# A minibinder interface on a bacterial ChsH2 OB-fold protein

The surface covered by the binder is a stretch of β-sheet bearing aliphatic, aromatic and polar side chains, bordered by a proline-rich loop. It belongs to the target, a bacterial ChsH2 C-terminal OB-fold domain-containing protein.

Target sequence: MAAEKREVILKEGLWSDERSTGGEVQLLGSECLDCGEVFSAPREIGLCGYCQSKNLKSIRLSTRGKIYSYTVIMQRPPVYYQGPVPYAIGFVELPEGVRVETLFTDCNFDDLQIGLEVELVLRKLHQDEAGNDVITYMFRPAA

Starting 84-residue minibinder: GEVIDGVKVYVDENGNIVKIERESKELIDPETLRLAIRPAIETGYPIRIKFNYKGENKELELEPISKEEEGDYIVYKFHIKKIN

Backbone model:
């Protein structure tokens, strides 16, 4: 992974970054090989949330989806959220049928609408106490 | 706007949401509603939510009403209101 020295990731295991080998950034998910259900992120318990099978395969999810729901928060929550205000949060539905909770970025929030096509990016959320940029995935309107 | 639902949210001593009760379970799905709950609790401000319900785009407002101690919990009450 080609992370910069002053960048840290918010939580490991949420995405793969293959840009150094000619690939792309993709969220990680799981597919149940018995029932076919797809889940965001690798299953921590190791069981399918639908049929409880242990037969799960790690997969890379689509990088584009459509806004399923969202809200724009104008006031800073003192503990919950340490990034800039206003901020937009919501769910994006991916072609695999999974919904992903995300921040929205790189746009005027007045332009957000249900069904808008969006694409995955990595962005700085905030700086930690040591001054490192904390990086997480976000979605932005697709070009 | 018109009040269409009431919501109670139970928060334990550690600040964790342990239960959400609704008077009506129609219109807004639970995960979309949860997007607005924590911001509404921490800011004390009404939170507007945009979402799709049965093919229609909807906008609602989660309005904080009260905060009361009940046993070992703090119970936050909200109204869900339609936006005209």

All structures and binding outcomes here are computed predictions, and none is a measurement. Each mutant is built on, and compared with, the best design so far, called the parent. Edits always refer to the binder.

## Helix 1 and the following loop

Mutant 1 combines p.Leu35Asn and p.Arg38Phe in helix 1, where Leu35 lies against target Ile89, Gly90, Phe91 and Glu101, and Arg38 against target Tyr80. Bearing these substitutions, the binder is predicted to bind far less strongly. No reliable pose emerges. A polar amide probably suits this largely hydrophobic patch poorly, but the two edits cannot be separated.

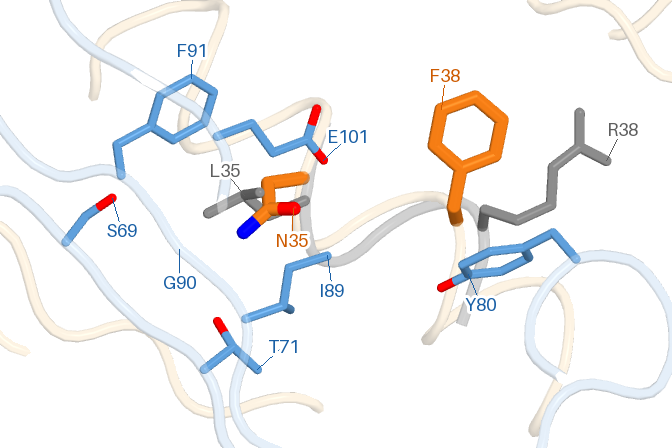
Edits p.Leu35Asn and p.Arg38Phe, with old side chains gray, new ones orange, and target residues including Tyr80, Ile89 and Phe91 blue. The close-ups each come from a single predicted structure, whose polar contacts are dashed; the text counts only contacts that most of the models share.

Mutant 2 carries p.Thr43His at the helix end, where threonine touches target Gln75 and Pro77. This variant is expected to bind worse. Histidine meets target Ile73, Arg76 and Pro77 and hydrogen-bonds to the Gln75 backbone, but binder Pro39 and Glu42 lose some contacts with the target loop. The larger ring may disturb its neighbors' fit.

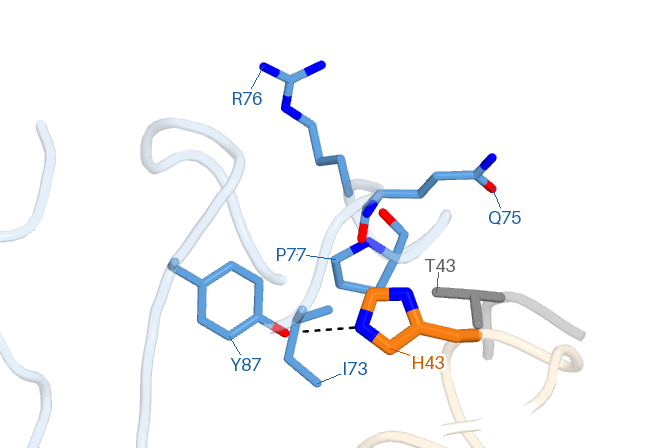
Edit p.Thr43His with target Ile73, Gln75, Arg76 and Pro77.

Mutant 3, p.Tyr45Gln, replaces a loop tyrosine resting on target Gln75. The edit pushes predicted binding upward and is carried forward. Glutamine only grazes Gln75, while binder Pro39 gains contact with target Pro77. Removing the bulky ring may let the helix settle against the target loop.

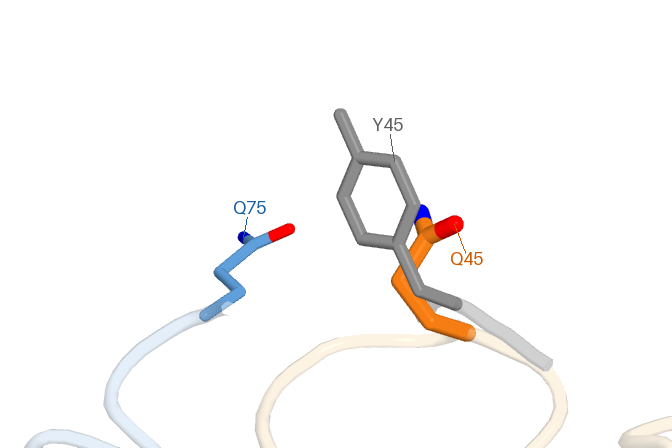
Edit p.Tyr45Gln with target Gln75.

## The helix ends and strands 3 and 4

Mutant 4 pairs p.Glu42Arg with p.Phe51Met. Helical Glu42 lies along target Pro77 through Tyr80 and hydrogen-bonds to the backbone of Val79 and Tyr80, while Phe51, in strand 3, touches target Ser69. Modelled recognition of the target is far poorer than in the parent. The pose shifts: Arg42 touches Pro78 and Tyr80 without those hydrogen bonds, and Met51 only brushes target Thr71. An arginine side chain cannot accept bonds from backbone amides, which may contribute, although neither edit is isolated.

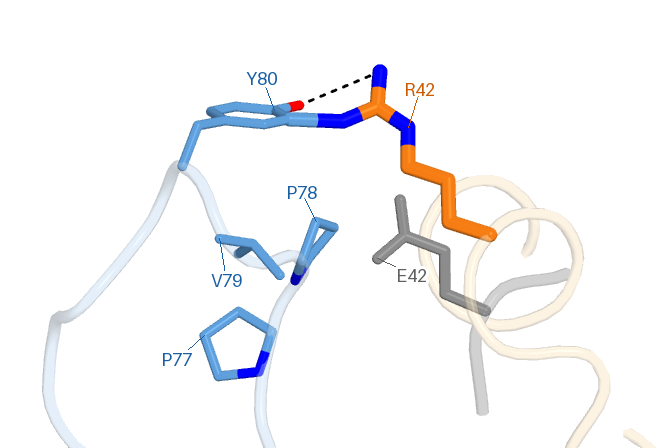
Edit p.Glu42Arg with target Pro77, Pro78, Val79 and Tyr80.

Mutant 5, p.Asn57Val, alters a strand 4 residue that contacts target Ile114. Predicted affinity is essentially unaltered, and the parent stands. Valine keeps the same contact, so extra hydrophobicity seems to offer little here.

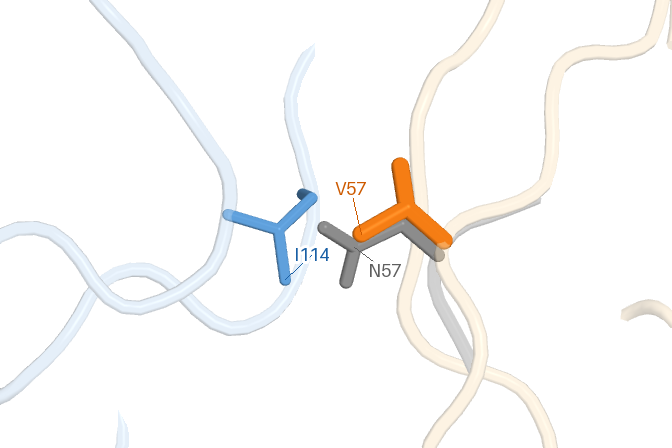
Edit p.Asn57Val with target Ile114.

Mutant 6, p.Glu31Lys, reverses the charge of a helix residue that leans on target Phe91 and forms a salt bridge with target Arg99. With this substitution, the binder is computed to bind about as strongly, and the edit is not kept. Lysine retains the Phe91 contact without the bridge, suggesting that the charge pair is dispensable.

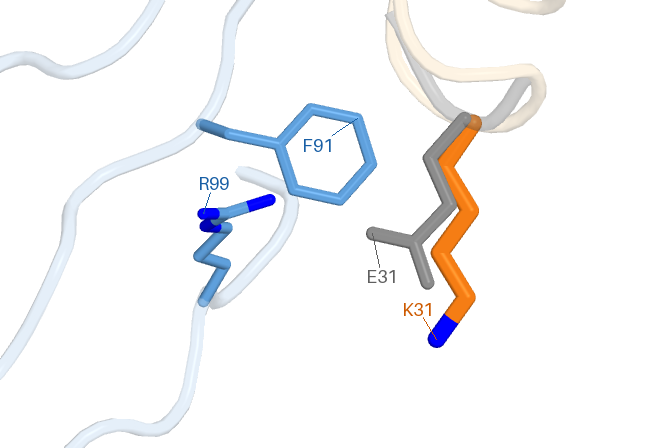
Edit p.Glu31Lys with target Phe91 and Arg99.

Mutant 7 joins p.Glu31Ala, at that same position, to p.Phe51Trp, where phenylalanine meets target Ser69. The variant is predicted to bind far worse. Ala31 scarcely reaches Phe91, Trp51 has no stable target contact, and binder Glu42 and Thr43 lose hold of target Val79 and Pro77, respectively. Lost packing at position 31, excess bulk at 51, or both could be responsible.

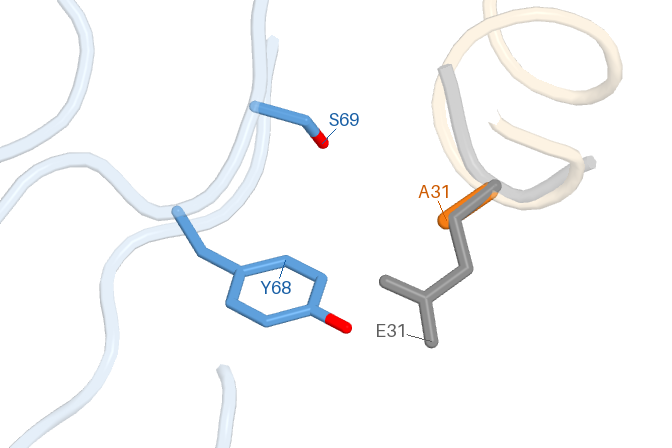
Edit p.Glu31Ala, with the old binder laid onto the new pose and target Tyr68 and Ser69 drawn.

Mutant 8 combines p.Glu42Trp and p.Lys50Val. Glu42 bonds to the target loop backbone, while Lys50, in strand 3, holds target Tyr70 through backbone pairing, a further hydrogen bond and packing. Together the edits push expected binding downward. Trp42 touches target Pro77, Pro78 and Tyr80, and Val50 keeps the backbone pairing and touches target Tyr70 and Ile114. Both positions give up hydrogen bonds, for which nonpolar contact apparently does not compensate.

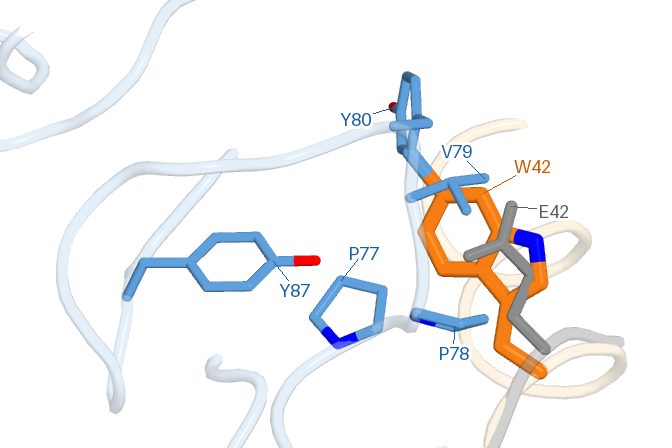
Edit p.Glu42Trp with target Pro77, Pro78, Val79 and Tyr80.

## The middle of helix 1 and the strand 3 region

Mutant 9, p.Pro39Leu, replaces a helical proline touching target Ile73, Pro77 and Tyr80. Predicted recognition is improved over the parent, and this mutant takes its place. Leucine sits against target Ile73 and Ile89, and binder Arg38 leaves target Tyr80 for a salt bridge with target Glu101. The gain plausibly reflects aliphatic packing on the sheet, a more regular helix, or both.

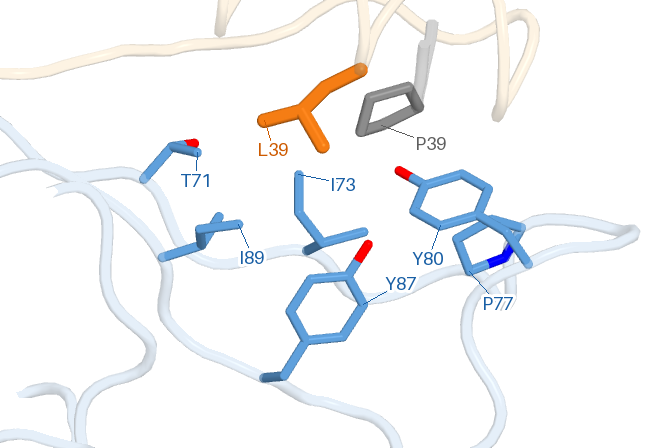
Edit p.Pro39Leu with target Ile73, Pro77, Tyr80 and Ile89.

Mutant 10, p.Phe51Val, removes the strand 3 ring that rests on target Ser69. Computed affinity is about the same, so the parent is retained. Valine barely reaches target Ser69 and Ile114, and binder Asn52 loses its backbone pairing with target Tyr68. The ring appears inessential.

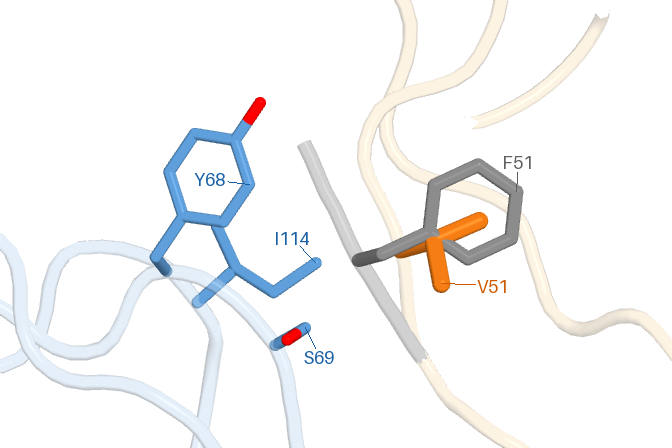
Edit p.Phe51Val with target Tyr68, Ser69 and Ile114.

Mutant 11, p.Gln45Asn, shortens a loop residue that lies against target Gln75 in the current parent. Bearing asparagine, the binder is modelled to bind with roughly unchanged strength, and glutamine stays. The Gln75 contact becomes marginal, which suggests that close packing there matters little.

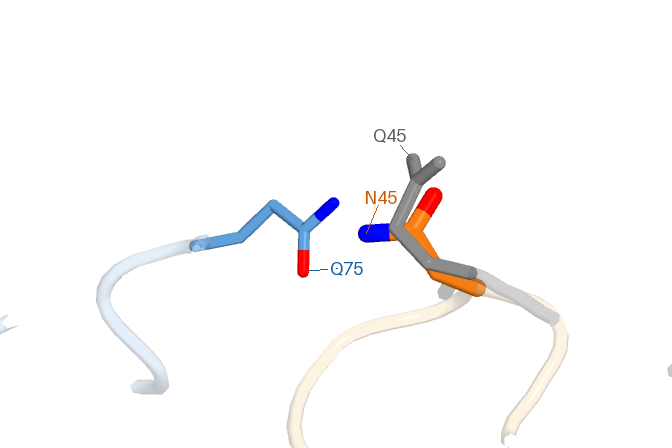
Edit p.Gln45Asn with target Gln75.

Mutant 12 couples p.Phe51Val, at the contact with target Ser69, to p.Lys82Arg, at a strand 5 position with no lasting target contact. The variant is predicted to bind about equally and is not adopted. Val51 behaves as it does alone, and Arg82 finds no steady partner, as might be expected of a conservative change outside the interface.

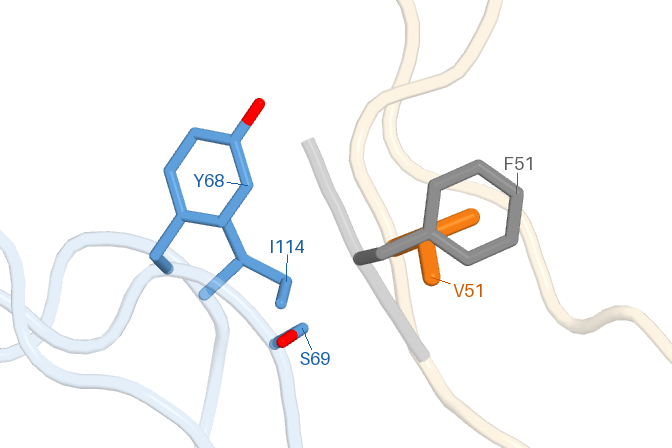
Edit p.Phe51Val in mutant 12, with target Tyr68, Ser69 and Ile114.

Mutant 13, p.Ile47Val, trims a strand 3 side chain lying on target Thr71. The edit leaves predicted binding about where it is, and the parent stands. Valine still reaches Thr71, so the extra carbon seems unnecessary.

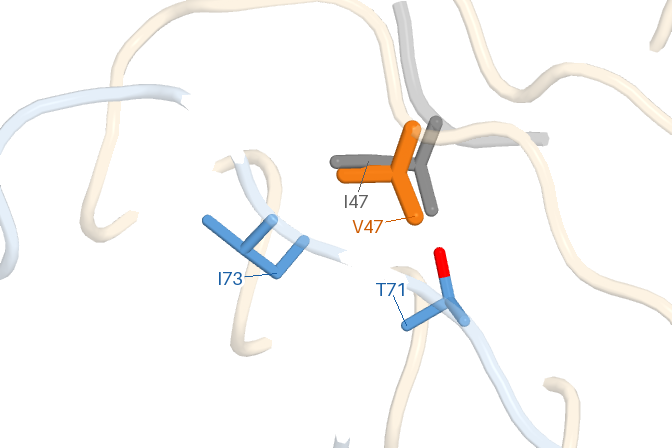
Edit p.Ile47Val with target Thr71 and Ile73.

## Helix 1, its flanking loops and strand 3

Mutant 14 carries p.Leu39Phe and p.Gln45Glu, where leucine contacts target Ile73 and Ile89 and glutamine contacts target Gln75. Computed recognition is poorer than in the parent. Both new residues keep those partners, and Phe39 adds target Tyr87, so the contacts do not explain the decline. Crowding by the ring and the new negative charge are both possible causes.

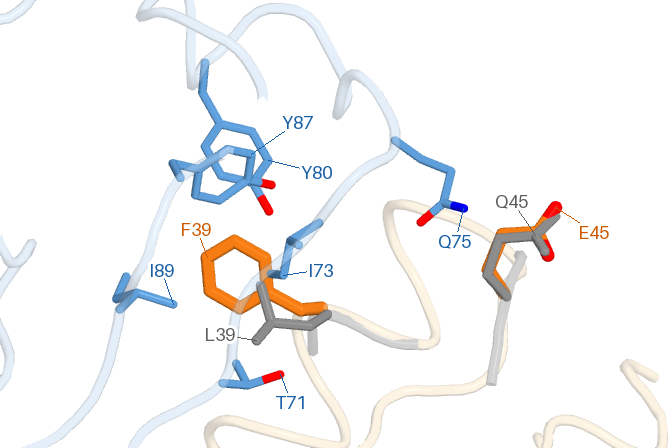
Edits p.Leu39Phe and p.Gln45Glu with target Ile73, Gln75, Tyr87 and Ile89.

Mutant 15, p.Gln45Ile, makes the loop residue touching target Gln75 nonpolar. Expected affinity is essentially unaltered, and glutamine is retained. Isoleucine makes the same contact, implying that the position does not require an amide.

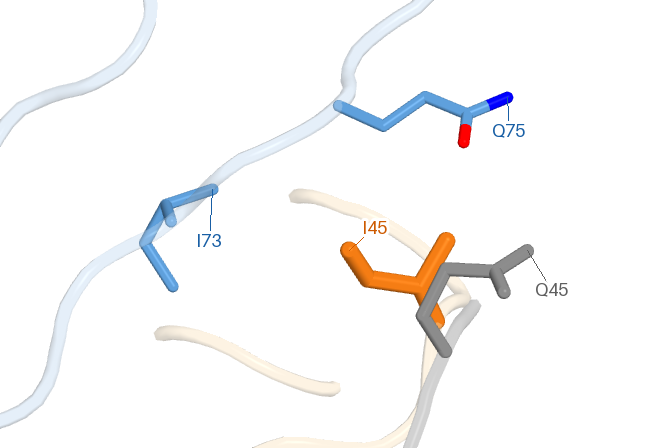
Edit p.Gln45Ile with target Ile73 and Gln75.

Mutant 16, p.Glu42Gln, neutralizes the helical glutamate, which in this parent touches and hydrogen-bonds to target Tyr80. With this substitution, predicted binding strength is about unchanged, and the edit is not kept. Glutamine stays against Tyr80 without the bond. With Leu39 present, neither the charge nor that bond appears necessary.

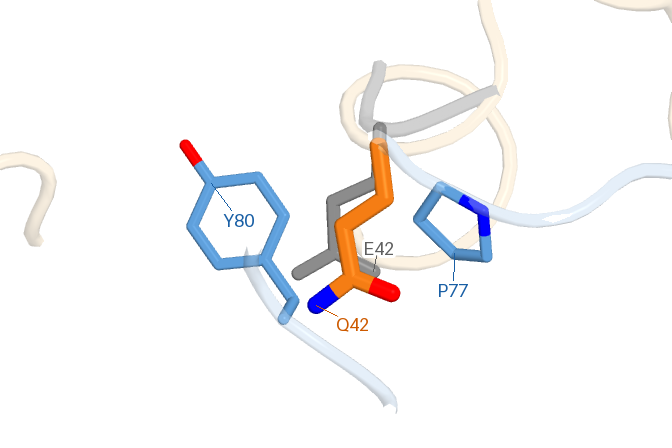
Edit p.Glu42Gln with target Pro77 and Tyr80.

Mutant 17 combines p.Leu27Pro and p.Phe51Val. Leu27, in the loop before the helix, has no stable target contact, and Phe51 touches target Ser69. The variant is predicted to bind better, and both edits are kept. Pro27 also lacks a steady partner, and Val51 only skims target Ser69 and Ile114, so contacts do not account for the gain. Because p.Phe51Val alone is neutral, the result points to the proline, by itself or together with valine, perhaps through stiffening of the loop.

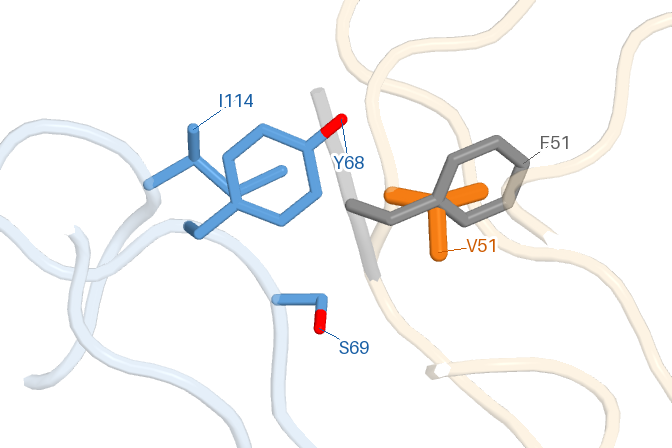
Edit p.Phe51Val in mutant 17, with target Tyr68, Ser69 and Ile114.

## The interface as a whole

Mutant 17 is the best design overall. It carries p.Leu27Pro, p.Pro39Leu, p.Tyr45Gln and p.Phe51Val, has a confidently modelled interface, and is predicted to bind far better than the starting design.

Final sequence: GEVIDGVKVYVDENGNIVKIERESKEPIDPETLRLAIRLAIETGQPIRIKVNYKGENKELELEPISKEEEGDYIVYKFHIKKIN

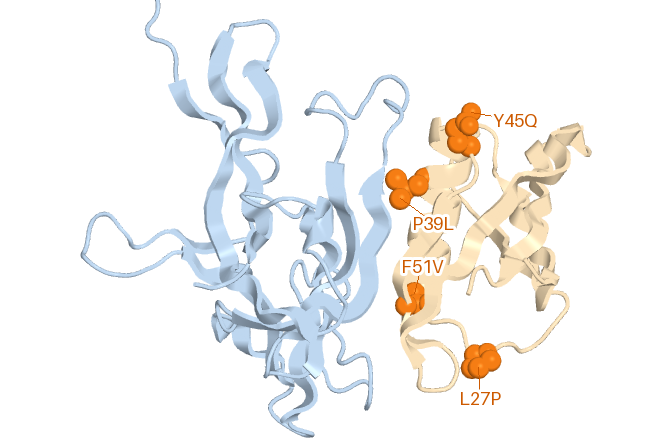
The final complex, with the target pale blue, the binder pale orange, and side chains that differ from the start as orange spheres.

The predictions favor a helix that presents aliphatic side chains to the target sheet, with Leu35 on target Ile89 and Phe91, and Leu39 on target Ile73. Polar contacts surround this core: binder Thr32 bonds to target Ser69, and binder Arg38 pairs with target Glu101. Alongside, the backbone of binder Arg48 and Lys50 bonds to target Thr71 and Tyr70, respectively.

Near the target's proline-rich loop, the models favor modest size: glutamate or glutamine at binder position 42, threonine over histidine at 43, and glutamine over tyrosine at 45, where asparagine and isoleucine also serve. Position 31 accepts a long side chain of either charge, and positions 47, 51 and 57 tolerate valine. Proline at 27 appears helpful, at least alongside Val51.

The predictions argue against proline at 39. They also disfavor the pairs Asn35 with Phe38, Arg42 with Met51, Ala31 with Trp51, Trp42 with Val50, and Phe39 with Glu45, although the cost of each pair cannot be assigned to one member.